# An antibody against the strands and short helix of archaeal eL33

A leucine on a loop just past a short helix marks the middle of this site, with neighbouring strands supplying both hydrophobic and acidic side chains. The target is the archaeal large ribosomal subunit protein eL33, and the binder is an antibody Fv. All structures and outcomes here are model predictions, and none comes from experiment.

Target: MKGIILNYARGKHNQRNHHMLIEIEGVKSREEASRFIGRKVIWKSKTGKKIMGKIVKPHGEKGVVRARFDIGLPGQALGDEVLIR

Starting binder: VH: EVQLVQSGAEVKKPGESLKISCKGSGYGSNIDMLGWVRQMPGKGLEWMGIIYMRDSHARYSPSFQGQVTISADKSISTAYLQWSSLKASDTAMYYCARLNVRGFIMVSDIWGQGTMVTVSS VL: DIQMTQSPSTLSASVGDRVTITCRASQSIGDYLAWYQQRPGKAPKLLIYKASNLHSGVPSRFSGSGSGTEFTLTISSLQPDDFATYYCQHYDRKTKLLTFGQGTKVEIK

Co-folded model of the target and the binder:
């Protein structure tokens, strides 16, 4: 399952506390998005390094979720695909 | 509400340096990615590169790599496009645009007014 | 690299006409295509994203369709403000490159 990184989740700690908004391919509603809570998310850098995260909650009424990553993603991750398992 | 305001038109001679700017402003502005687009007189749009504002990392289209420098000052929400030595072929309109991901595609959803750069003897 | 080719390059039309512009990708791009309008002397504006979704504030006379390699932008009833140049655009997530079509100019007949 694929997603795309939209932006950092807005909030007091989001930039440094590893939260990203992710649009999930093929998901069109909050109900569908909720089924992904707890799934792993994987971002790969262009050098092949992996940063792992987990979907924590839906965001909005469409196929967007908030994910928390183990370490913060670089700004360059915006617009990148992620693997959802 | 969110606006991109570019620096004014420039008339230069070959060999001169130049740095033009694009400043983001407005209520609720969230500018994490800005892009630069060239339009030669009478021609189409050409993608030049992206600046990722949070980490000041630039990514260039292959045809512009090494030809220009894209940089940013996040503290004032401003991106820059600069040449160390202008050529007559750099004569063009230069647009900046905010990039956002919408529906699995990166799009330019807000555009600056453009900066005309004229390079002639 | 993926090339985007628009047709026609130039099109003459009258107010009220139905106008169709085609964008062809050199490889399948799914529905990951956007359309922009550029009026003479103005900056471009986003019209459509993901082939068929209207951007906020875009009049409903604009519509997009297509997937794979062939895409269309349709203006159901051309208005005076629609005389402009239209560009398609793709973003390749692997290479992180944006690619524009060469443009289609819509002129007064």
């Amino acid at each position: 399952m694929k997603g795309i990184i939209l932006n950092y989740a807005r909030g007091k700690h989001n930039q440094r506390n590893h939260h990203m908004l992710i649009e999930i391919e093929g998901v069109k509603s909050r109900e569908e998005a909720s089924r992904f809570i707890g799934r792993k998310v994987i971002w790969k850098s262009k050098t092949g390094k992996k940063i792992m995260g987990k979907i924590v909650k839906p965001h909005g009424e469409k196929g967007v979720v908030r994910a928390r990553f183990d370490i913060g993603l670089p700004g360059q991750a915006l617009g990148d695909e992620v693997l959802i398992r | 509400e969110v606006q991109l305001v570019q620096s004014g038109a420039e008339v230069k001679k070959p060999g001169e340096s130049l740095k033009i700017s694009c400043k983001g402003s407005g209520y609720g502005s969230n500018i994490d990615m800005l892009g630069w687009v060239r339009q030669m007189p009478g021609k189409g749009l050409e993608w030049m590169g992206i600046i990722y504002m949070r980490d000041s990392h630039a990514r260039y289209s292959p045809s512009f790599q090494g030809q220009v420098t894209i940089s940013a000052d996040k503290s004032i929400s401003t991106a820059y496009l600069q040449w160390s030595s202008l050529k007559a072929s750099d004569t063009a309109m230069y647009y900046c645009a905010r990039l956002n991901v919408r529906g699995f595609i990166m799009v330019s959803d807000i555009w600056g007014q453009g900066t005309m750069v004229t390079v002639s003897s | 690299d993926i090339q985007m080719t628009q047709s026609p390059s130039t099109l003459s039309a009258s107010v009220g006409d139905r106008v169709t512009i085609t964008c062809r990708a050199s490889q399948s791009i799914g529905d990951y295509l956007a359309w922009y309008q550029q009026r003479p002397g103005k900056a471009p504006k986003l019209l459509i994203y993901k082939a068929s979704n209207l951007h906020s504030g875009v009049p409903s006379r604009f519509s997009g369709s297509g997937s794979g390699t062939e895409f269309t932008l349709t203006i159901s009833s051309l208005q005076p403000d629609d005389f402009a140049t239209y560009y398609c655009q793709h973003y390749d997530r692997k290479t992180k490159l944006l690619t524009f079509g060469q443009g289609t100019k819509v002129e007064i007949k």

Binder residues carry H: or L: for the heavy or light chain, and target residues have no prefix. Numbering runs sequentially along each chain, without an antibody scheme. Each variant is built on, and compared with, the incumbent, the best design so far.

## The helix and the acidic strands

With H:Y52E and H:G103S, the binder is predicted to bind far less avidly. Originally the H:Y52 ring rests on helix residues G75 and Q76, and the H:G103 backbone hydrogen-bonds to E23. The variant yields no reliable pose. Replacing the ring with a charge or crowding the glycine position could each be responsible.

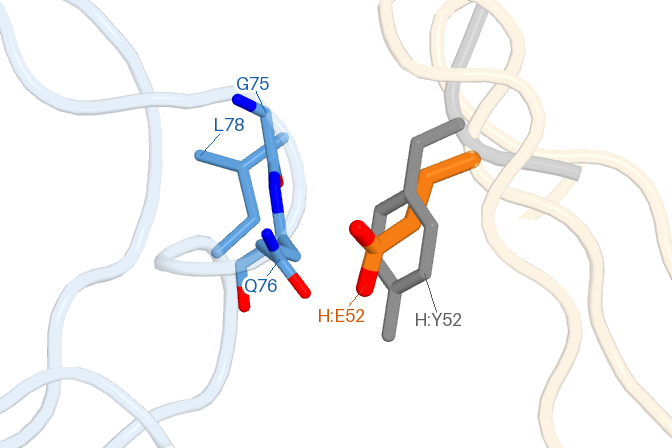
H:Y52E beside G75, Q76 and L78, with the old side chain gray, the new one orange and target residues blue. Throughout, dashed lines are the polar contacts of just the one model drawn; the description keeps to bonds found in a majority of the models.

Combining H:N30D, H:D32N, H:Y52F and L:R93E leaves predicted affinity about the same. Position H:30 lets go of R10, H:N32 preserves the hydrogen bond to N7, and H:F52 adds contact with L78. L:E93 trades the E81 salt bridge for a backbone hydrogen bond, uncomfortably near the charges of D80 and E81. Gains and losses may cancel.

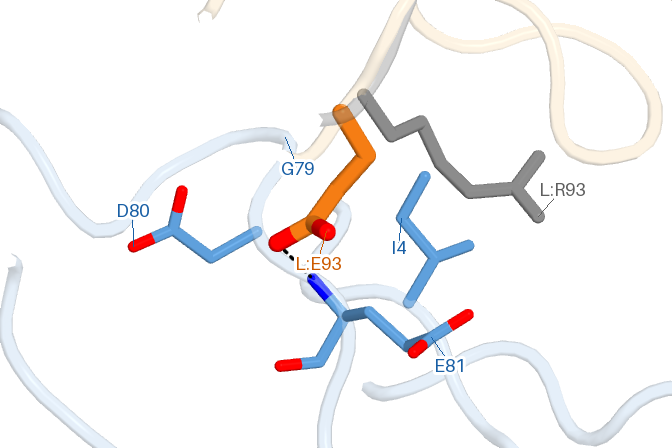
L:R93E beside I4, D80 and E81.

The H:F104M, L:R93S variant is expected to keep the incumbent's affinity. Methionine covers I4, E23 and E25, a smaller footprint than the ring's, and serine hydrogen-bonds to E81. The salt bridge that arginine made there seems dispensable.

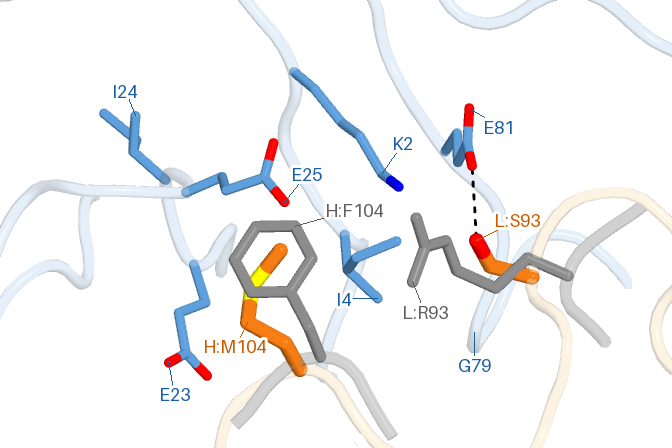
H:F104M and L:R93S near I4, E23, E25 and E81.

If H:R54Q and L:Y32T are introduced, modelled binding stays about the same. Glutamine lies against Y8 as arginine did. The hydrogen bond from L:Y32 to E25 disappears, perhaps offset by a new salt bridge between H:D32 and R10.

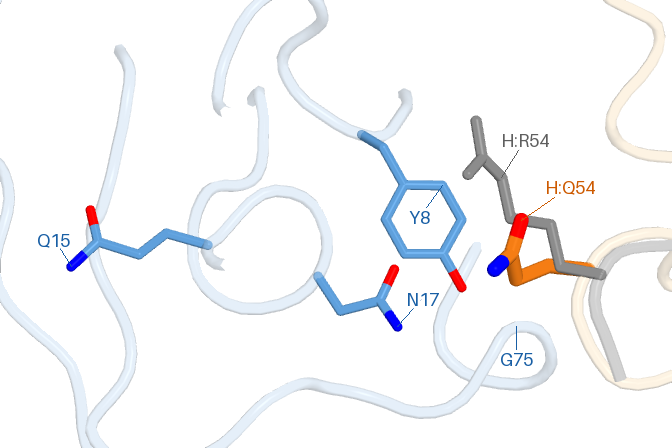
H:R54Q beside Y8, Q15 and N17.

Prediction places the combination of H:M33A, H:Y52I, H:R59L and L:R93K below the incumbent. Alanine hardly reaches L78, where methionine packed, and isoleucine keeps G75 but loses Q76. Lysine retains the E81 salt bridge, and leucine removes a positive charge near K46. Thinner packing around the helix is a plausible cause, though L:Y32 also loses its bond to E25.

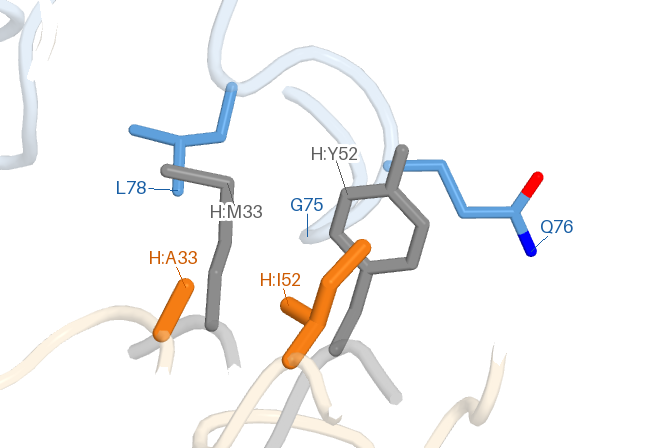
H:Y52I and H:M33A near G75, Q76 and L78.

## Around Y8 and N7

With H:R54F alone, the predicted bond with the target is stronger, and this variant becomes the incumbent. Arginine packed against Y8, whereas phenylalanine reaches both Y8 and N17. A rigid, flat ring probably suits the aromatic neighbour and the amide beside it. H:D32 also gains a salt bridge to R10.

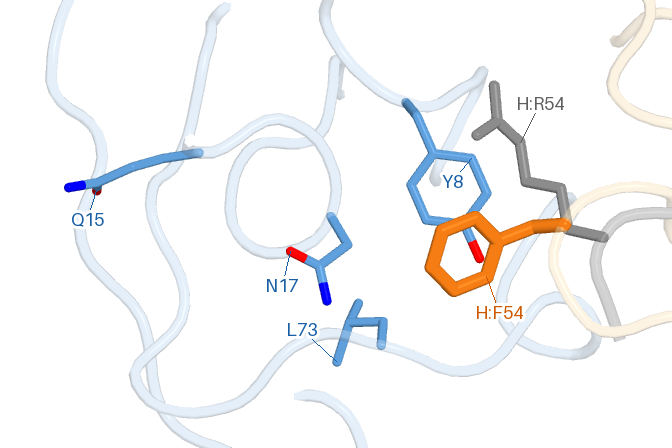
H:R54F beside Y8, Q15 and N17.

With H:N30D, H:D32N, H:H57D and H:M106L added, the binder is predicted to bind more avidly, and all four swaps carry forward. H:N32 gives up the R10 salt bridge and a bond to the Y8 backbone, but hydrogen-bonds to N7 and packs on Y8 while keeping L78. H:D30 releases R10, H:D57 only grazes Q76, and H:L106 loses a marginal contact. Meanwhile L:K96 bonds to the Q76 backbone. With so much lost, the contacts do not readily explain the gain, and no single swap can take the credit.

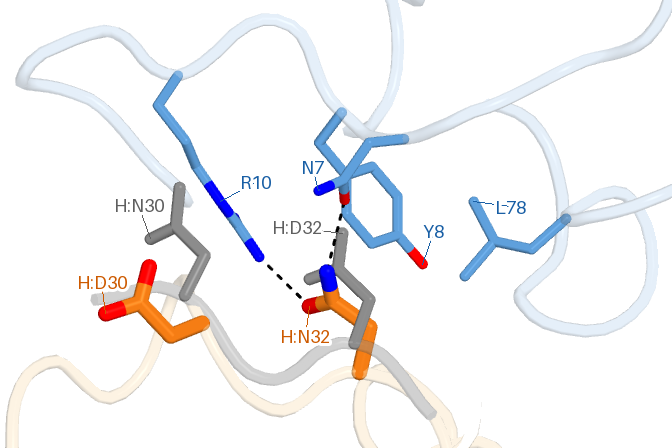
H:D32N and H:N30D near N7, Y8, R10 and L78.

## The I4 strand, E81 and the helix

With H:G28W, H:D55Q, H:V101T and L:R93L, predicted affinity falls sharply, and the model cannot place the binder confidently. In the incumbent, H:G28 skims R10, H:D55 hydrogen-bonds to the G75 backbone, H:V101 packs on I4 and L6, and L:R93 pairs with E81. Threonine would bring a hydroxyl to a hydrophobic patch, but that is only one possible cause.

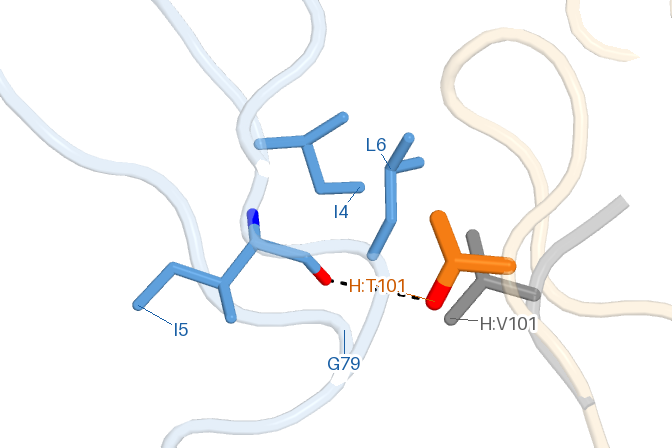
H:V101T beside I4, I5 and L6.

The H:R102K, L:R93N variant is expected to hold the incumbent's affinity. Neither residue at H:102 engages the target steadily, and asparagine rests against D80 in place of the E81 salt bridge. Again a neutral polar residue seems adequate at L:93.

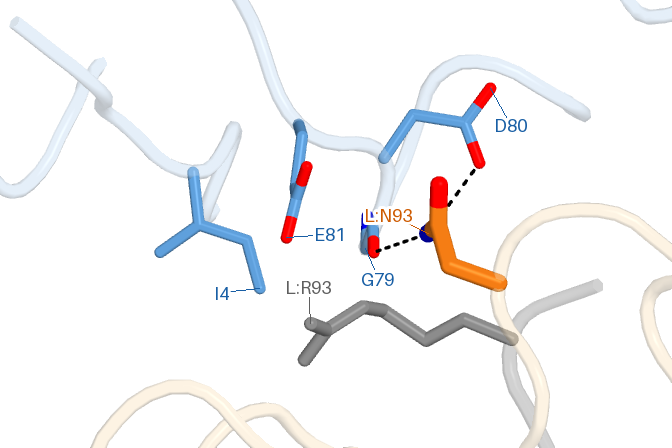
L:R93N beside D80 and E81.

If H:Y52F is introduced alone, computed binding stays about the same, and the swap is not kept. Both rings cover G75 and Q76, so the hydroxyl apparently contributes little.

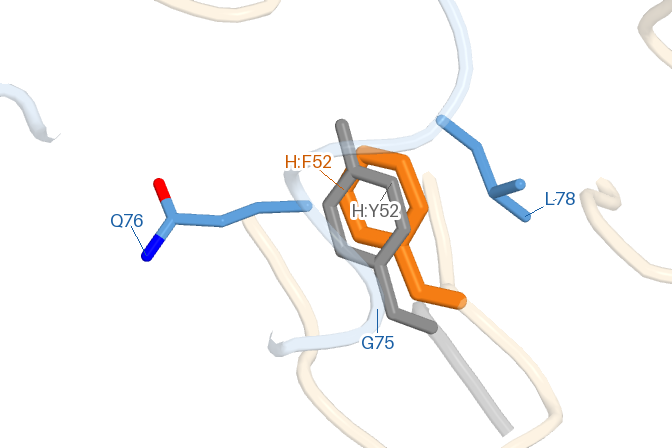
H:Y52F beside G75, Q76 and L78.

## The Y8 and E23 flanks

Modelling puts H:F54V with H:D55N far below the incumbent. No dependable pose emerges. Valine is probably too short to span Y8 and N17, and asparagine removes the charge from the residue bonded to the G75 backbone. Their effects cannot be separated.

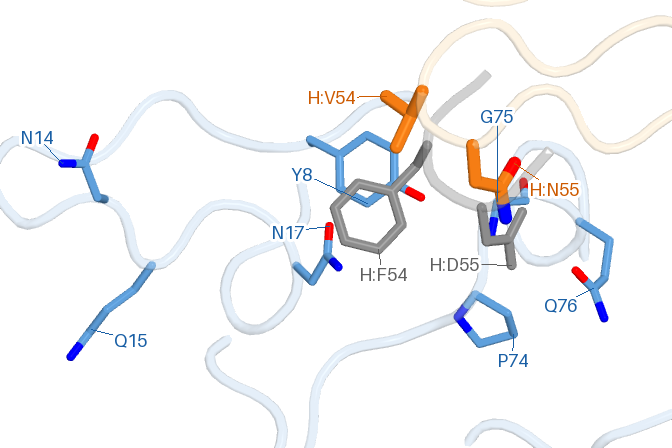
H:F54V and H:D55N near Y8, N17 and G75.

With H:M33Y, H:F104M, L:R93L and L:K94D, the predicted bond is much weaker. The swaps alter packing on L78 and around I4, the E81 salt bridge and a glancing contact with K46, and the binder's position becomes uncertain. Since H:F104M was tolerated earlier, suspicion leans toward the others, such as a bulky tyrosine against L78.

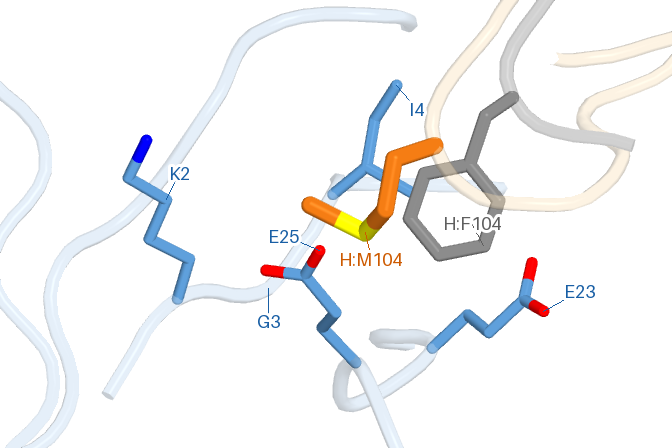
H:F104M beside I4, E23 and E25.

Given H:Y52T, H:D55S, H:F104L and L:R93I, the binder is expected to bind far less avidly. The rings over G75 and I4 both go, along with the charged partners of the G75 backbone and E81. With no trustworthy pose, the loss cannot be traced to one site.

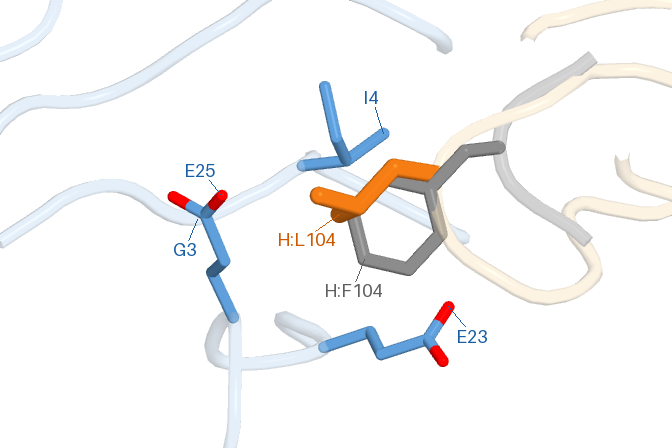
H:F104L beside I4, E23 and E25.

With H:F54M and L:K94L, predicted affinity decreases. Methionine still touches Y8 and N17, and leucine brushes K46 as lysine did, so the contacts alone offer no explanation. A flexible chain may pack less well than a ring, or the lysine's charge may matter.

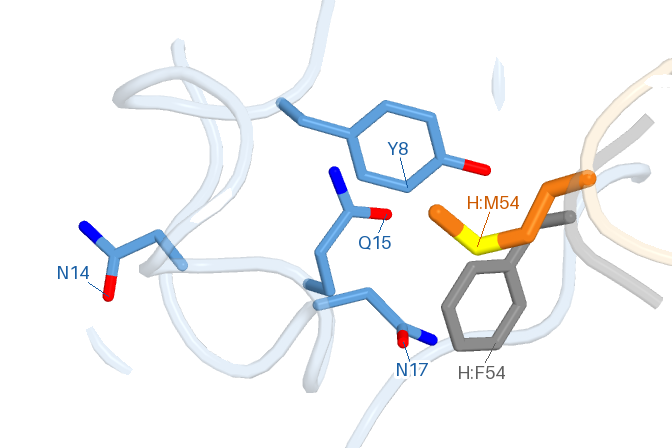
H:F54M beside Y8, Q15 and N17.

The H:F54E, H:F104M variant is expected to lose affinity. Glutamate keeps Y8 but drops N17, while methionine retains I4, E23 and E25 and adds G3 and a backbone hydrogen bond to E23. The missing ring at H:54 is the likelier cause.

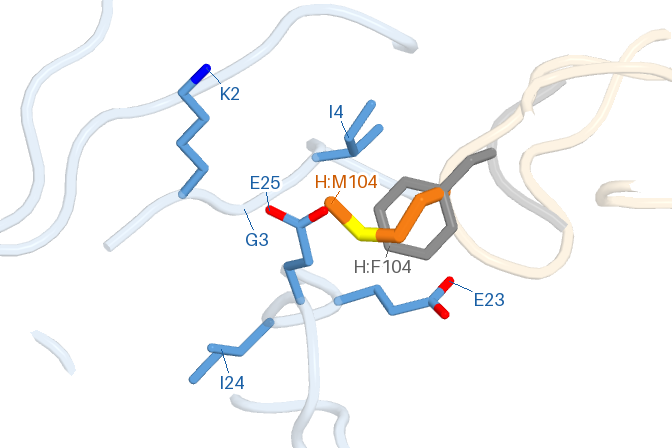
H:F104M near G3, I4, E23 and E25.

If H:F104K and L:R93W are introduced, modelled binding weakens greatly. Lysine forms a salt bridge with E25 and still touches I4, but no longer packs on E23 or E25. Tryptophan loses the E81 salt bridge and scarcely meets D80 or E81. The new charge pair apparently cannot make up for the combined losses.

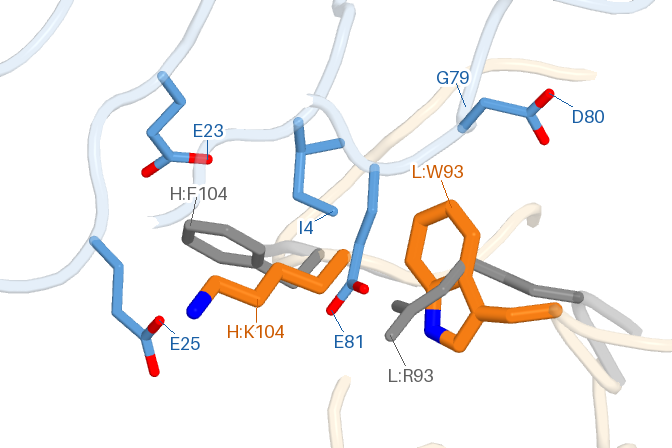
H:F104K and L:R93W near I4, E23, E25, D80 and E81.

Prediction ranks H:F54W with H:D55L far below the incumbent. The pose is unresolved. Tryptophan may be too large beside Y8 and N17, and leucine's side chain cannot reproduce aspartate's hydrogen bond to G75.

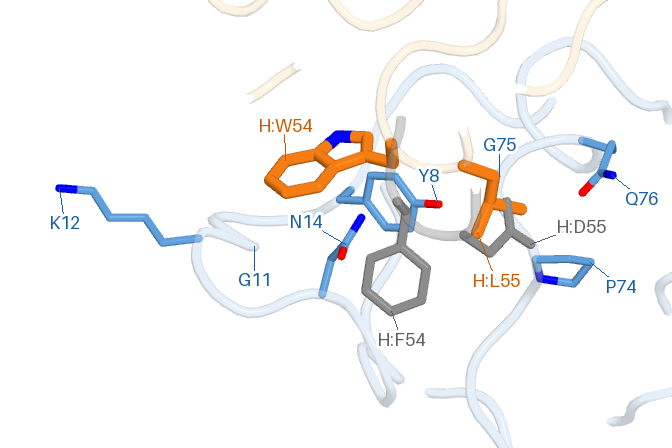
H:F54W and H:D55L near Y8, N14 and G75.

## The helix and the D80 edge

With H:Y52F and L:Y91S, the predicted bond is stronger, and the variant becomes the incumbent. H:F52 covers G75 and Q76 as before, and neither residue at L:91 has lasting contact with the target. However, L:K94 takes over the D80 salt bridge from L:K96 and hydrogen-bonds to the K44 backbone, while H:R59 releases Q76. H:Y52F alone was neutral on the same background, which points to L:Y91S, by itself or in combination. The smaller residue may let its loop settle differently.

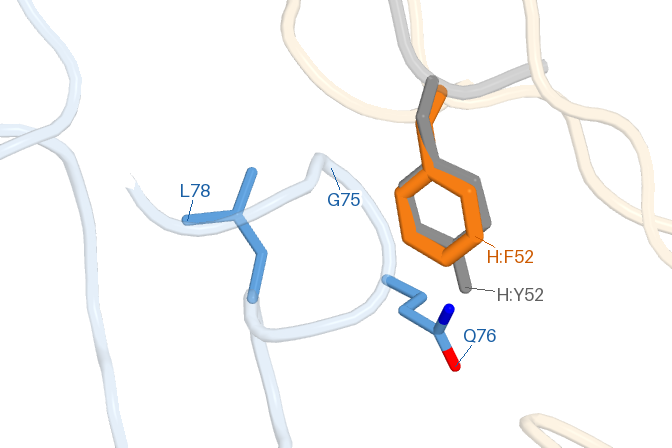
H:Y52F beside G75, Q76 and L78.

## What the site asks of a binder

That variant is the best overall, with a confidently modelled interface and predicted binding far above the start. It carries H:N30D, H:D32N, H:Y52F, H:R54F, H:H57D, H:M106L and L:Y91S.

Final binder: VH: EVQLVQSGAEVKKPGESLKISCKGSGYGSDINMLGWVRQMPGKGLEWMGIIFMFDSDARYSPSFQGQVTISADKSISTAYLQWSSLKASDTAMYYCARLNVRGFILVSDIWGQGTMVTVSS VL: DIQMTQSPSTLSASVGDRVTITCRASQSIGDYLAWYQQRPGKAPKLLIYKASNLHSGVPSRFSGSGSGTEFTLTISSLQPDDFATYYCQHSDRKTKLLTFGQGTKVEIK

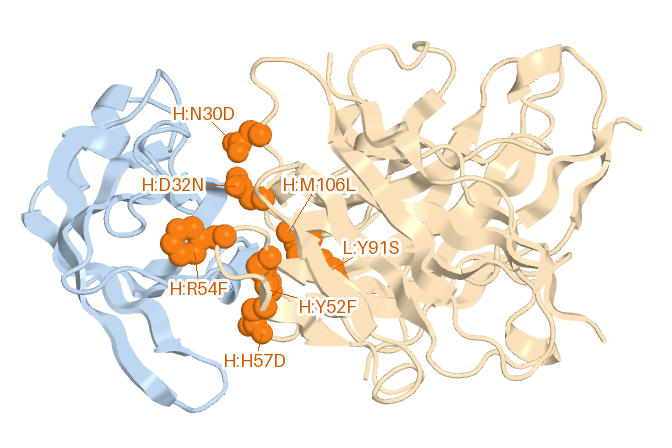
The final complex, with the target pale blue, the binder pale orange and side chains that differ from the start as orange spheres.

The predictions favor phenylalanine at H:54 against Y8 and N17, the one improvement shown by a swap made alone. They favor a ring at H:52 over G75 and Q76, with or without the hydroxyl. The remaining hydrophobic contacts come from H:M33 on L78, H:V101 on I4 and L6, and H:104 across I4, E23 and E25, where methionine can stand in for phenylalanine.

Around these, the best model has H:D30 and H:N32 bonded to N7, and H:D55 to the G75 backbone. L:K94 pairs with D80 and L:K96 bonds to the backbone of Q76 and L78, with a small residue at nearby L:91. L:R93 pairs with E81, though other polar residues are tolerated there.

The predictions discourage nonaromatic residues at H:52, replacing H:F54, H:D55 or H:M33, lysine at H:104 and hydrophobic residues at L:93. Each of these was tried only alongside other swaps, so the individual warnings remain inferences.